The target is the protein component of ribonuclease P from Actinomycetes, part of the enzyme that trims the 5′ ends of precursor tRNAs.

Target sequence: MLPAERRLRRSDEFQLVIRKGVRSGRTNIVVHMARAAGEMPARAGLVVSKSVGNAVERNLVKRRIRNILRPLLAASPPGRIVVVRALPGCARVSFEELAGQVESAFEQSCRRLVSRETKAGSVVEPC

The starting design is an 89-residue minibinder: MSEFEELYKVFKEAVKKYSIEEVKEKLREVFLKFLKEYFPKFPLARERAKRRIEEIKSAKELAEFIYDLLKFAGKDRKKNIKEFIKALQ

Structure prediction before any mutation:
Amino acid sequence: MLPAERRLRRSDEFQLVIRKGVRSGRTNIVVHMARAAGEMPARAGLVVSKSVGNAVERNLVKRRIRNILRPLLAASPPGRIVVVRALPGCARVSFEELAGQVESAFEQSCRRLVSRETKAGSVVEPC
Amino acid sequence: MSEFEELYKVFKEAVKKYSIEEVKEKLREVFLKFLKEYFPKFPLARERAKRRIEEIKSAKELAEFIYDLLKFAGKDRKKNIKEFIKALQ
């Protein structure tokens, strides 16, 4: 499970990341990422709708994605907020395939975030 | 004193004595070994952690980073804390 300080909980933060963040998609997930003001640890939230499956399937997907995110967040600088959306089929792929999708989309989102900030003339910070 | 406070005290003293960059060099071997042992299934997270440590510029931030990773060692956390401290002595 994600530690409490690593959980994105506020609906306005979810909406900010989804609406204003960069987006990277894979077959079974989408990663949204944005910078948040302040020095809070990197945090993540999940979106797992009923289109993914029944309650058992959705809980499996949530558990797997949290386990994959935990080391990525621990290795990240502060001020990152991440939302991972599960897509249909997510419950039917292996853990290893799902981990590859989440890890690669996370890293691509970091690159896109830095690229967007560079084009806007902002201070470029590592992601 | 808590585990974090013990680690931070040692890191703070080492950074004062050597520098943040020298401390990172002293920790390199134990850090890389730790990543291999406790993050075997997460190659991109390991690469990310390697980049992250190079960006850290204070003893406090370094201690926070290392301690957060040490939580992945579970029951071996205290043993691994000792290994990190030993690398600076």
């Amino acid at each position: 499970m994600l530690p409490a300080e690593r959980r994105l909980r506020r609906s306005d933060e979810f909406q900010l990341v989804i609406r204003k963040g960069v987006r990277s998609g894979r077959t079974n997930i989408v990663v949204h990422m944005a910078r948040a003001a302040g020095e809070m640890p990197a945090r993540a939230g999940l979106v797992v709708s009923k289109s993914v499956g029944n309650a058992v399937e959705r809980n499996l997907v949530k558990r797997r994605i949290r386990n994959i995110l935990r080391p990525l967040l621990a290795a990240s600088p502060p001020g990152r907020i991440v939302v991972v959306r599960a897509l249909p089929g997510c419950a039917r792929v292996s853990f290893e395939e799902l981990a590859g999708q989440v890890e690669s989309a996370f890293e691509q989102s970091c690159r896109r975030l830095v690229s967007r900030e560079t084009k806007a003339g902002s201070v470029v910070e590592p992601c | 004193m808590s585990e974090f406070e013990e680690l931070y005290k040692v890191f703070k003293e080492a950074v004062k004595k050597y520098s943040i960059e020298e401390v990172k060099e002293k920790l390199r071997e134990v850090f890389l070994k730790f990543l291999k042992e406790y993050f075997p299934k997460f190659p991109l997270a390991r690469e990310r952690a390697k980049r992250r440590i190079e960006e850290i510029k204070s003893a406090k931030e370094l201690a926070e980073f290392i301690y957060d990773l040490l939580k992945f060692a579970g029951k071996d956390r205290k043993k691994n804390i000792k290994e990190f401290i030993k690398a600076l002595q």

The site centres on a largely nonpolar patch of the target, made of Pro71, Leu72, Ala74, Ala75 and Phe106. Around it lie Glu103 and Glu107, a loop containing Ser76 and Pro77, the tail from Glu125 to Cys127, and Glu5 and Arg6. The binder meets this surface with helices 3 and 4 and the loop before helix 3. All structures and binding changes here are computed predictions, not measurements.

Q: Does the candidate with R48I and E55S retain less affinity than the starting design?

A: Yes, it is predicted to retain far less. Binder Ile48 still rests on target Ala75 and Phe106, but gives up arginine's salt bridge to Glu107 and hydrogen bond to the Cys127 backbone. Binder Ser55 only grazes the target's tail, where glutamate lay against Pro126. The starting design remains the current lead.

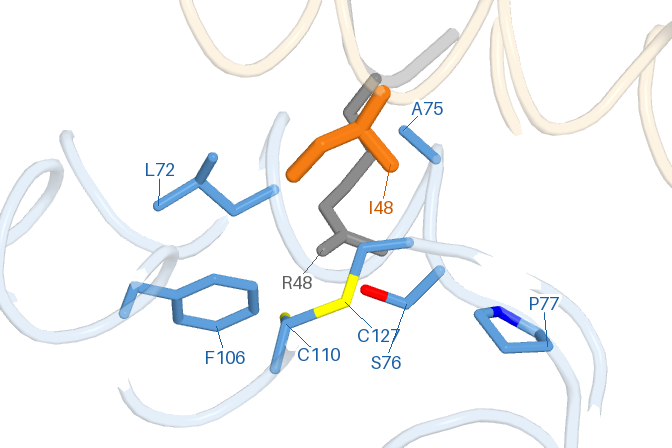
R48I near target Ala75, Phe106 and Cys127, with the old side chain gray, the new one orange and target residues blue. These views use one predicted model apiece and draw its polar contacts as dashes; a bond that most other predictions lack is treated as absent in the text.

Q: Do L44H and R51K weaken or strengthen binding?

A: They greatly weaken predicted binding. Binder Leu44 spans target Glu103 and Glu107, whereas histidine reaches only Glu103. Binder Lys51 keeps arginine's charge but not its salt bridge to target Glu107, so both mutations may loosen the same edge of the site.

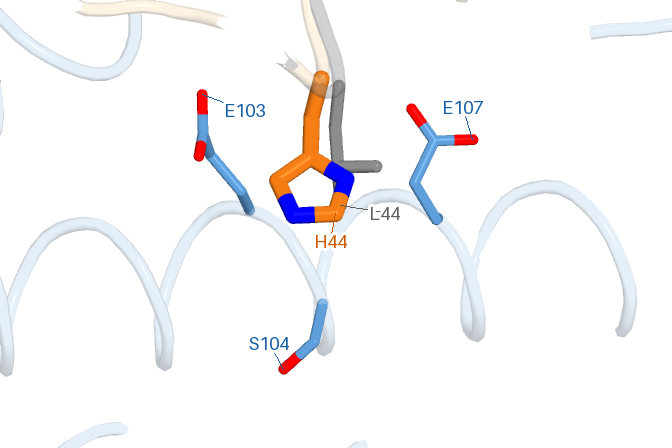
L44H beside target Glu103, Ser104 and Glu107.

Q: Will the target be bound less tightly after R46K and E55S?

A: Yes, much less tightly in the model. Binder position 46 has no lasting target contact with either side chain. Binder Ser55 mostly withdraws from target Pro126, and binder Arg52 leaves target Ala75. These small changes do not readily explain so large a drop.

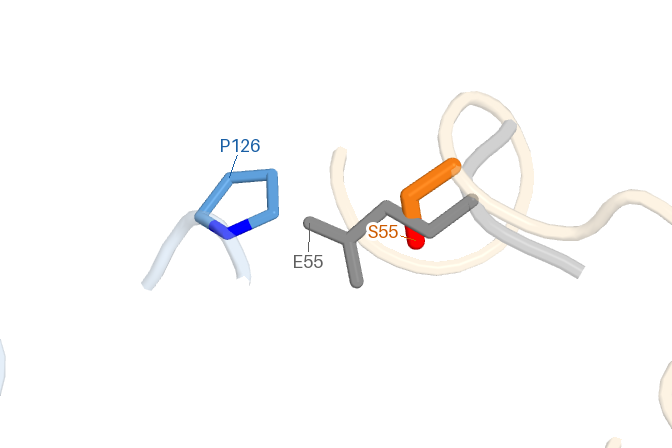
E55S beside target Pro126.

Q: What happens to binding when the binder carries L44R and R52F?

A: Binding is expected to deteriorate sharply. Arginine replaces the leucine lying against target Glu103 and Glu107, and phenylalanine replaces the arginine along target Ala75 and Pro77. A positive charge near two glutamates sounds attractive, but the model cannot place this candidate reliably, so its new contacts are unknown.

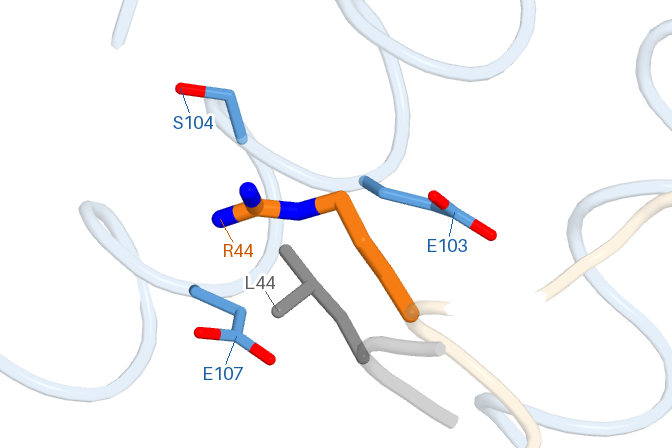
L44R with target Glu103, Ser104 and Glu107.

Q: What happens to affinity when L44Q and D68N are introduced?

A: Predicted affinity falls steeply, and no dependable arrangement emerges. Glutamine makes binder position 44 polar. On helix 4, neutralizing binder Asp68 should ease repulsion from target Glu5, but it also removes the charge that pairs with target Arg6.

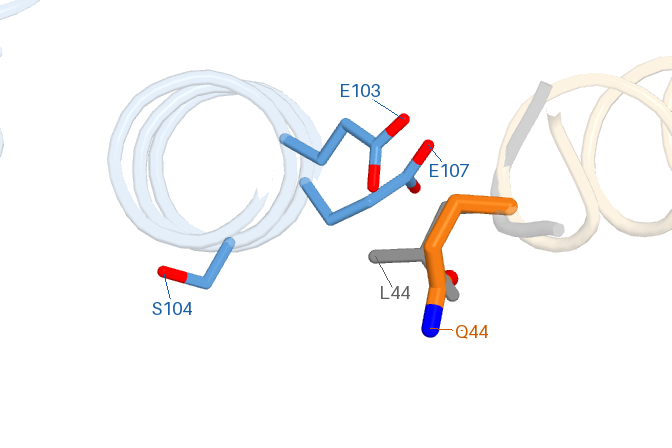
L44Q near target Glu103, Ser104 and Glu107.

Q: How would R48A and K71R change the binder's engagement with the target?

A: They greatly weaken modelled engagement, leaving the binder's placement uncertain. Binder Ala48 cannot form the salt bridge to target Glu107 and is probably too short to cover Phe106. Binder Arg71 preserves the charge that paired with target Glu5, which makes the alanine the likelier cause, though neither is tested alone.

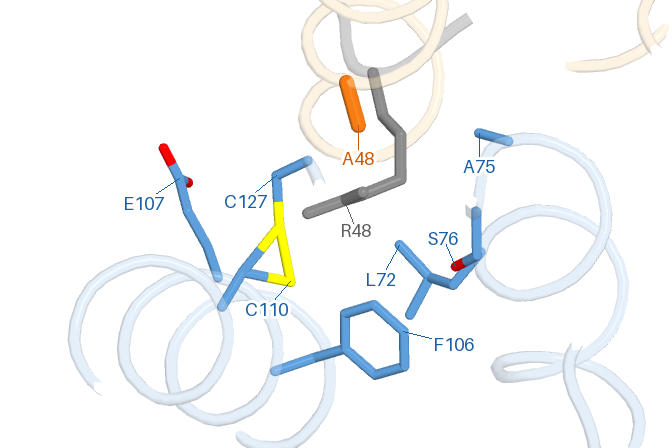
R48A near target Ala75, Phe106 and Glu107.

Q: Does the candidate with L44N and A49D retain less affinity than the current lead?

A: Yes, far less by prediction, with no trustworthy bound structure. Binder Asn44 offers less nonpolar surface than leucine. Binder Ala49 sits at the edge of target Ala75, where aspartate would plausibly have to shed water without gaining a charged partner.

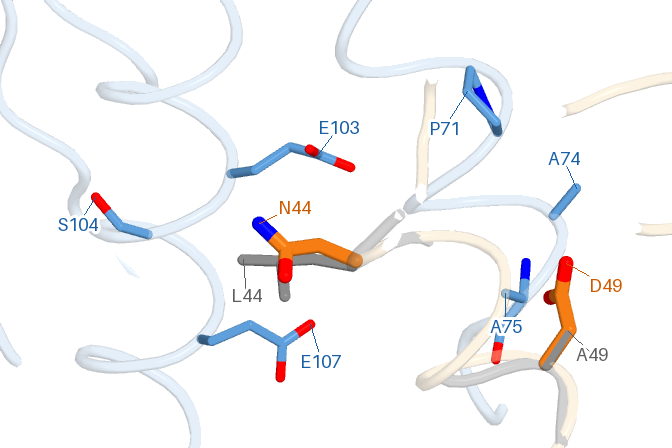
L44N and A49D laid onto the earlier design's pose, near target Ala75, Glu103 and Glu107.

Q: Do R52Y and K71Q weaken or strengthen binding?

A: They severely weaken computed binding. A rigid ring replaces the flexible arginine along target Ala75 and Pro77, and glutamine cannot keep lysine's salt bridge to target Glu5. Either could matter, but the complex is too uncertain to show which.

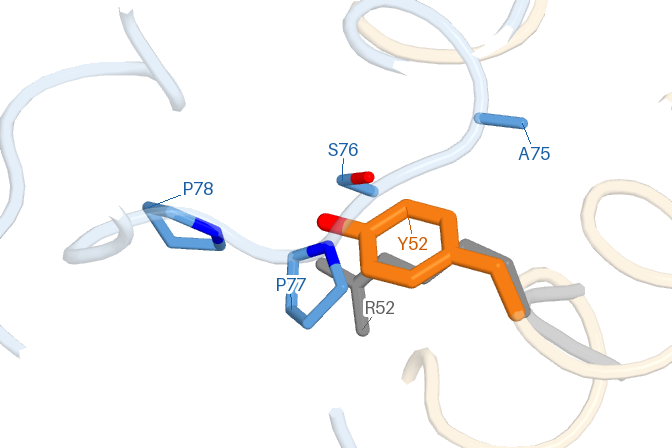
R52Y laid onto the earlier design's pose, beside target Ala75, Ser76, Pro77 and Pro78.

Q: Will the target be bound less tightly after P40S and L44V?

A: No, it is predicted to be bound more tightly. Binder Val44, near the start of helix 3, keeps contact with target Glu103 and Glu107 and adds nonpolar Leu72. Binder Arg48 gains a hydrogen bond to target Ser76, although the backbone hydrogen bonds to target Glu103 disappear.

The compact valine may seat the helix better. Binder position 40 makes no steady contact before or after, but losing proline could relax the loop, so the credit cannot be divided. Both mutations pass into the current lead.

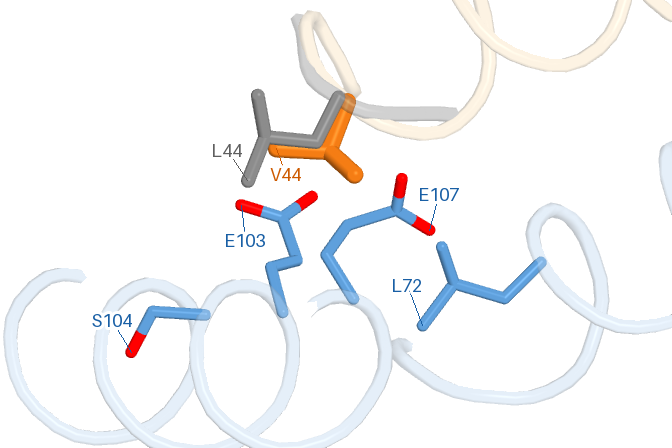
L44V with target Leu72, Glu103 and Glu107.

Q: What happens to binding when this lead carries R48I and E55S?

A: Binding is expected to improve. Binder Ile48 gives up arginine's polar links to target Ser76, Glu107 and Cys127, and lies against Ala75 and Phe106, which suit a nonpolar side chain. Binder Ser55 trades contact with target Pro126 for a hydrogen bond to Glu125. The backbones of binder Val44 and Ala45 now both hydrogen-bond to target Glu103, and binder Phe42 leans on it too.

This same pair fares badly in the starting design, so its value depends on the changes at binder positions 40 and 44, perhaps through how helix 3 sits. The current lead now carries all four mutations.

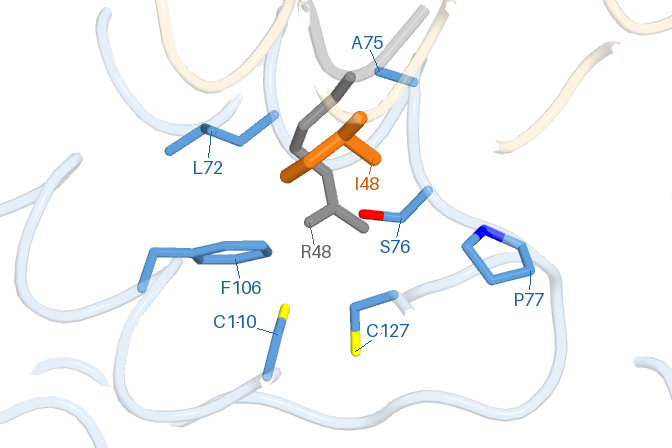
R48I among target Leu72, Ala75 and Phe106.

Q: What happens to affinity when R52L and S55P are introduced?

A: Computed affinity falls a long way, and the binder finds no convincing position. Leucine cannot reproduce arginine's hydrogen bond to the target's Ser76 backbone. Proline lacks serine's hydroxyl for bonding to target Glu125 and may also distort helix 3.

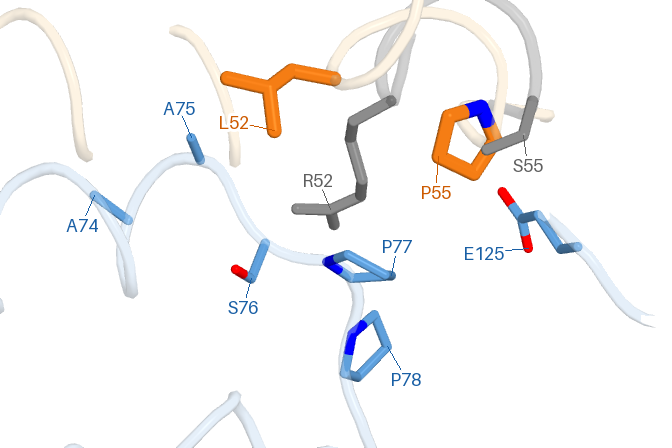
R52L and S55P laid onto the earlier design's pose, near target Ser76, Pro77 and Glu125.

Q: How would K41R and A49D change engagement with the target?

A: They weaken predicted engagement drastically, with no reliable complex to inspect. The mutation at binder loop position 41 is conservative, and the original lysine only brushes target Glu103. Suspicion falls more on binder Asp49, again a charge beside target Ala75, but this remains an inference.

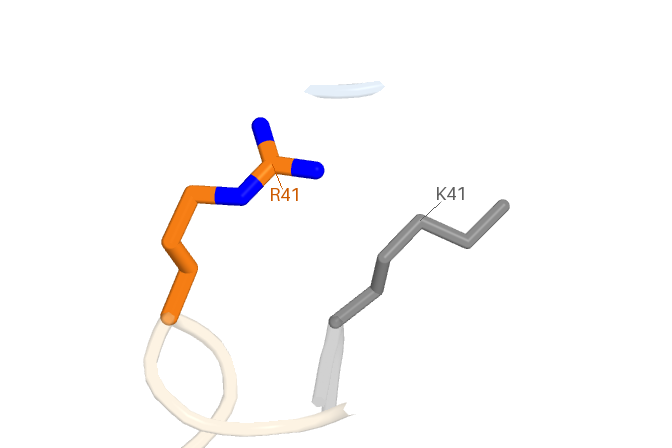
K41R, with no target residue close enough to be drawn.

Q: Does the candidate with P43A and F72W retain less affinity than the current lead?

A: Yes, the model gives it much less. Binder Phe72 covers target Arg70, Pro71 and Ala74, while the bulkier tryptophan misses Ala74. Target Glu103 loses its contact with binder Phe42 and its hydrogen bonds to the binder backbone, possibly because binder Pro43 helps shape the start of helix 3.

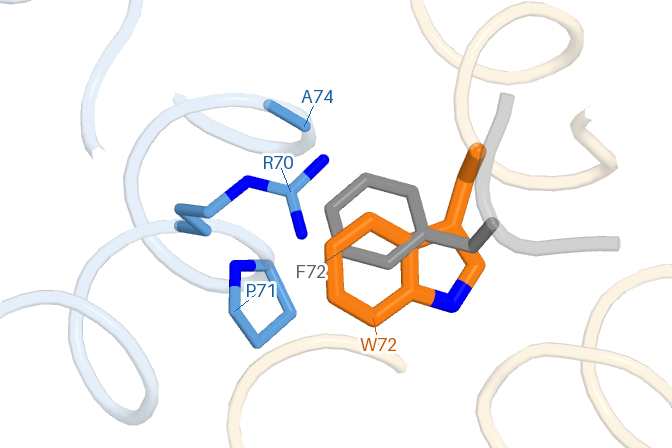
F72W with target Arg70, Pro71 and Ala74.

Q: Do V44L and I48R weaken or strengthen binding?

A: They strongly weaken modelled binding. Restoring the original side chains recovers the salt bridge to target Glu107, but binder position 44 leaves target Leu72. Binder Phe42, Arg52 and Phe65 also lose their links to target Glu103, Ser76 and Ala75, respectively. Close fit seems to be worth more here than that charge pair.

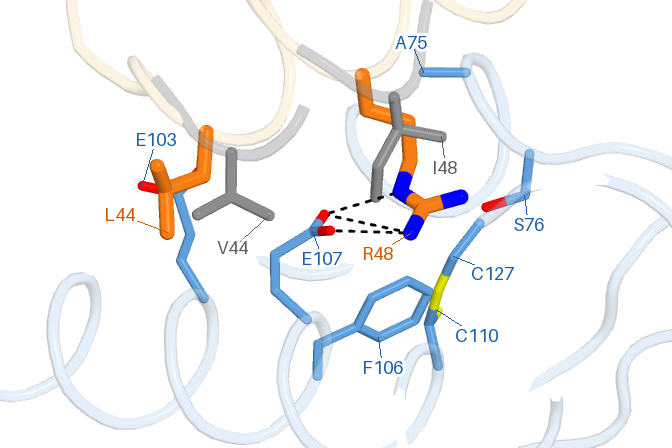
I48R and V44L near target Ala75, Glu103, Phe106 and Glu107.

Q: Will the target be bound less tightly after L32I and V44L?

A: Yes, far less tightly by prediction. Binder Leu44 keeps target Leu72 here and even adds Phe106, so reaching Leu72 cannot alone explain valine's apparent advantage. What disappears is the hold on target Glu103 through binder Phe42 and the backbone at positions 44 and 45. Binder position 32, on helix 2, has no steady target contact, though an effect on the fold cannot be excluded.

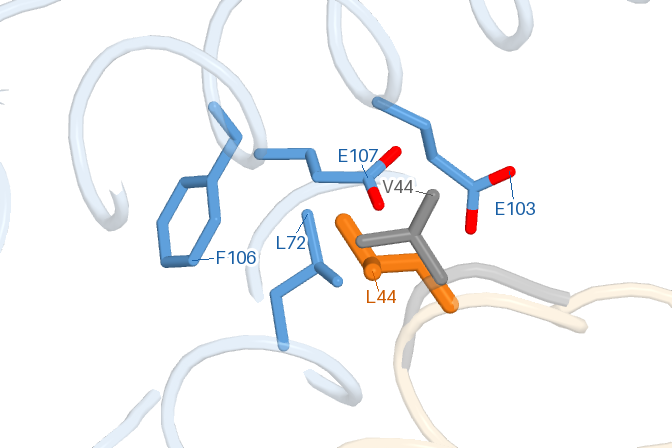
V44L with target Leu72, Glu103, Phe106 and Glu107.

Q: What happens to binding when the binder carries F65E and F72L?

A: Binding is expected to deteriorate. Both mutations take aromatic rings from helix 4. Binder Glu65 only skims target Ala75, where phenylalanine packed, and binder Leu72 falls short of target Ala74. Binder Leu69 gains contact with target Ala75 and binder Lys71 pairs with target Glu5, apparently without making up the loss.

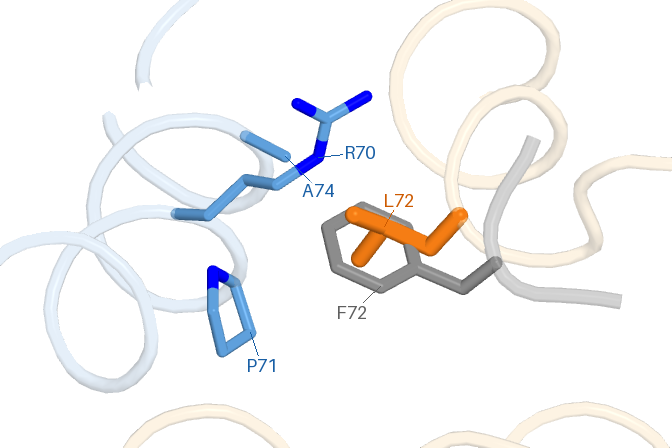
F72L beside target Arg70, Pro71 and Ala74.

The best design overall carries P40S, L44V, R48I and E55S, and is predicted to bind far better than the start, with a confidently modelled interface.

Its sequence is: MSEFEELYKVFKEAVKKYSIEEVKEKLREVFLKFLKEYFSKFPVAREIAKRRIESIKSAKELAEFIYDLLKFAGKDRKKNIKEFIKALQ

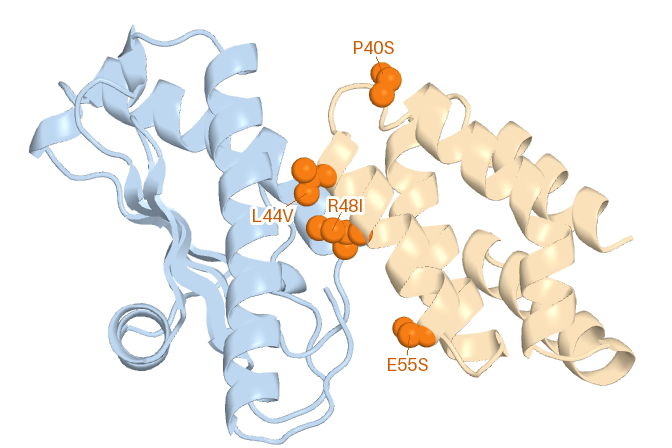
The whole final complex, with the target pale blue, the binder pale orange and the side chains changed by P40S, L44V, R48I and E55S as orange spheres.

The predictions favor a binder that covers the target's nonpolar patch with compact side chains on helix 3: Val44 and Ala45 against target Leu72, and Ile48 against target Ala75 and Phe106. The backbone at binder positions 44 and 45 anchors to target Glu103. Farther along, hydrogen bonding suits the rim, with binder Arg51 and Arg52 meeting the backbones of target Cys127 and Ser76, and binder Ser55 meeting target Glu125. The binder's Ile48 and Ser55 pair is favored only with Ser40 and Val44 in place.

Around that helix, the favored design keeps binder Phe39, Phe42 and Phe72 on target Pro71, binder Leu69 and Phe65 on target Ala74 and Ala75, and binder Asp68 paired with target Arg6. The predictions disfavor larger or polar side chains at binder position 44, alanine at 48, aspartate at 49, aromatic residues or leucine at 52, proline at 55, and replacing the phenylalanines of helix 4. Because every candidate changes two residues at once, each of these cautions is an inference from paired mutations.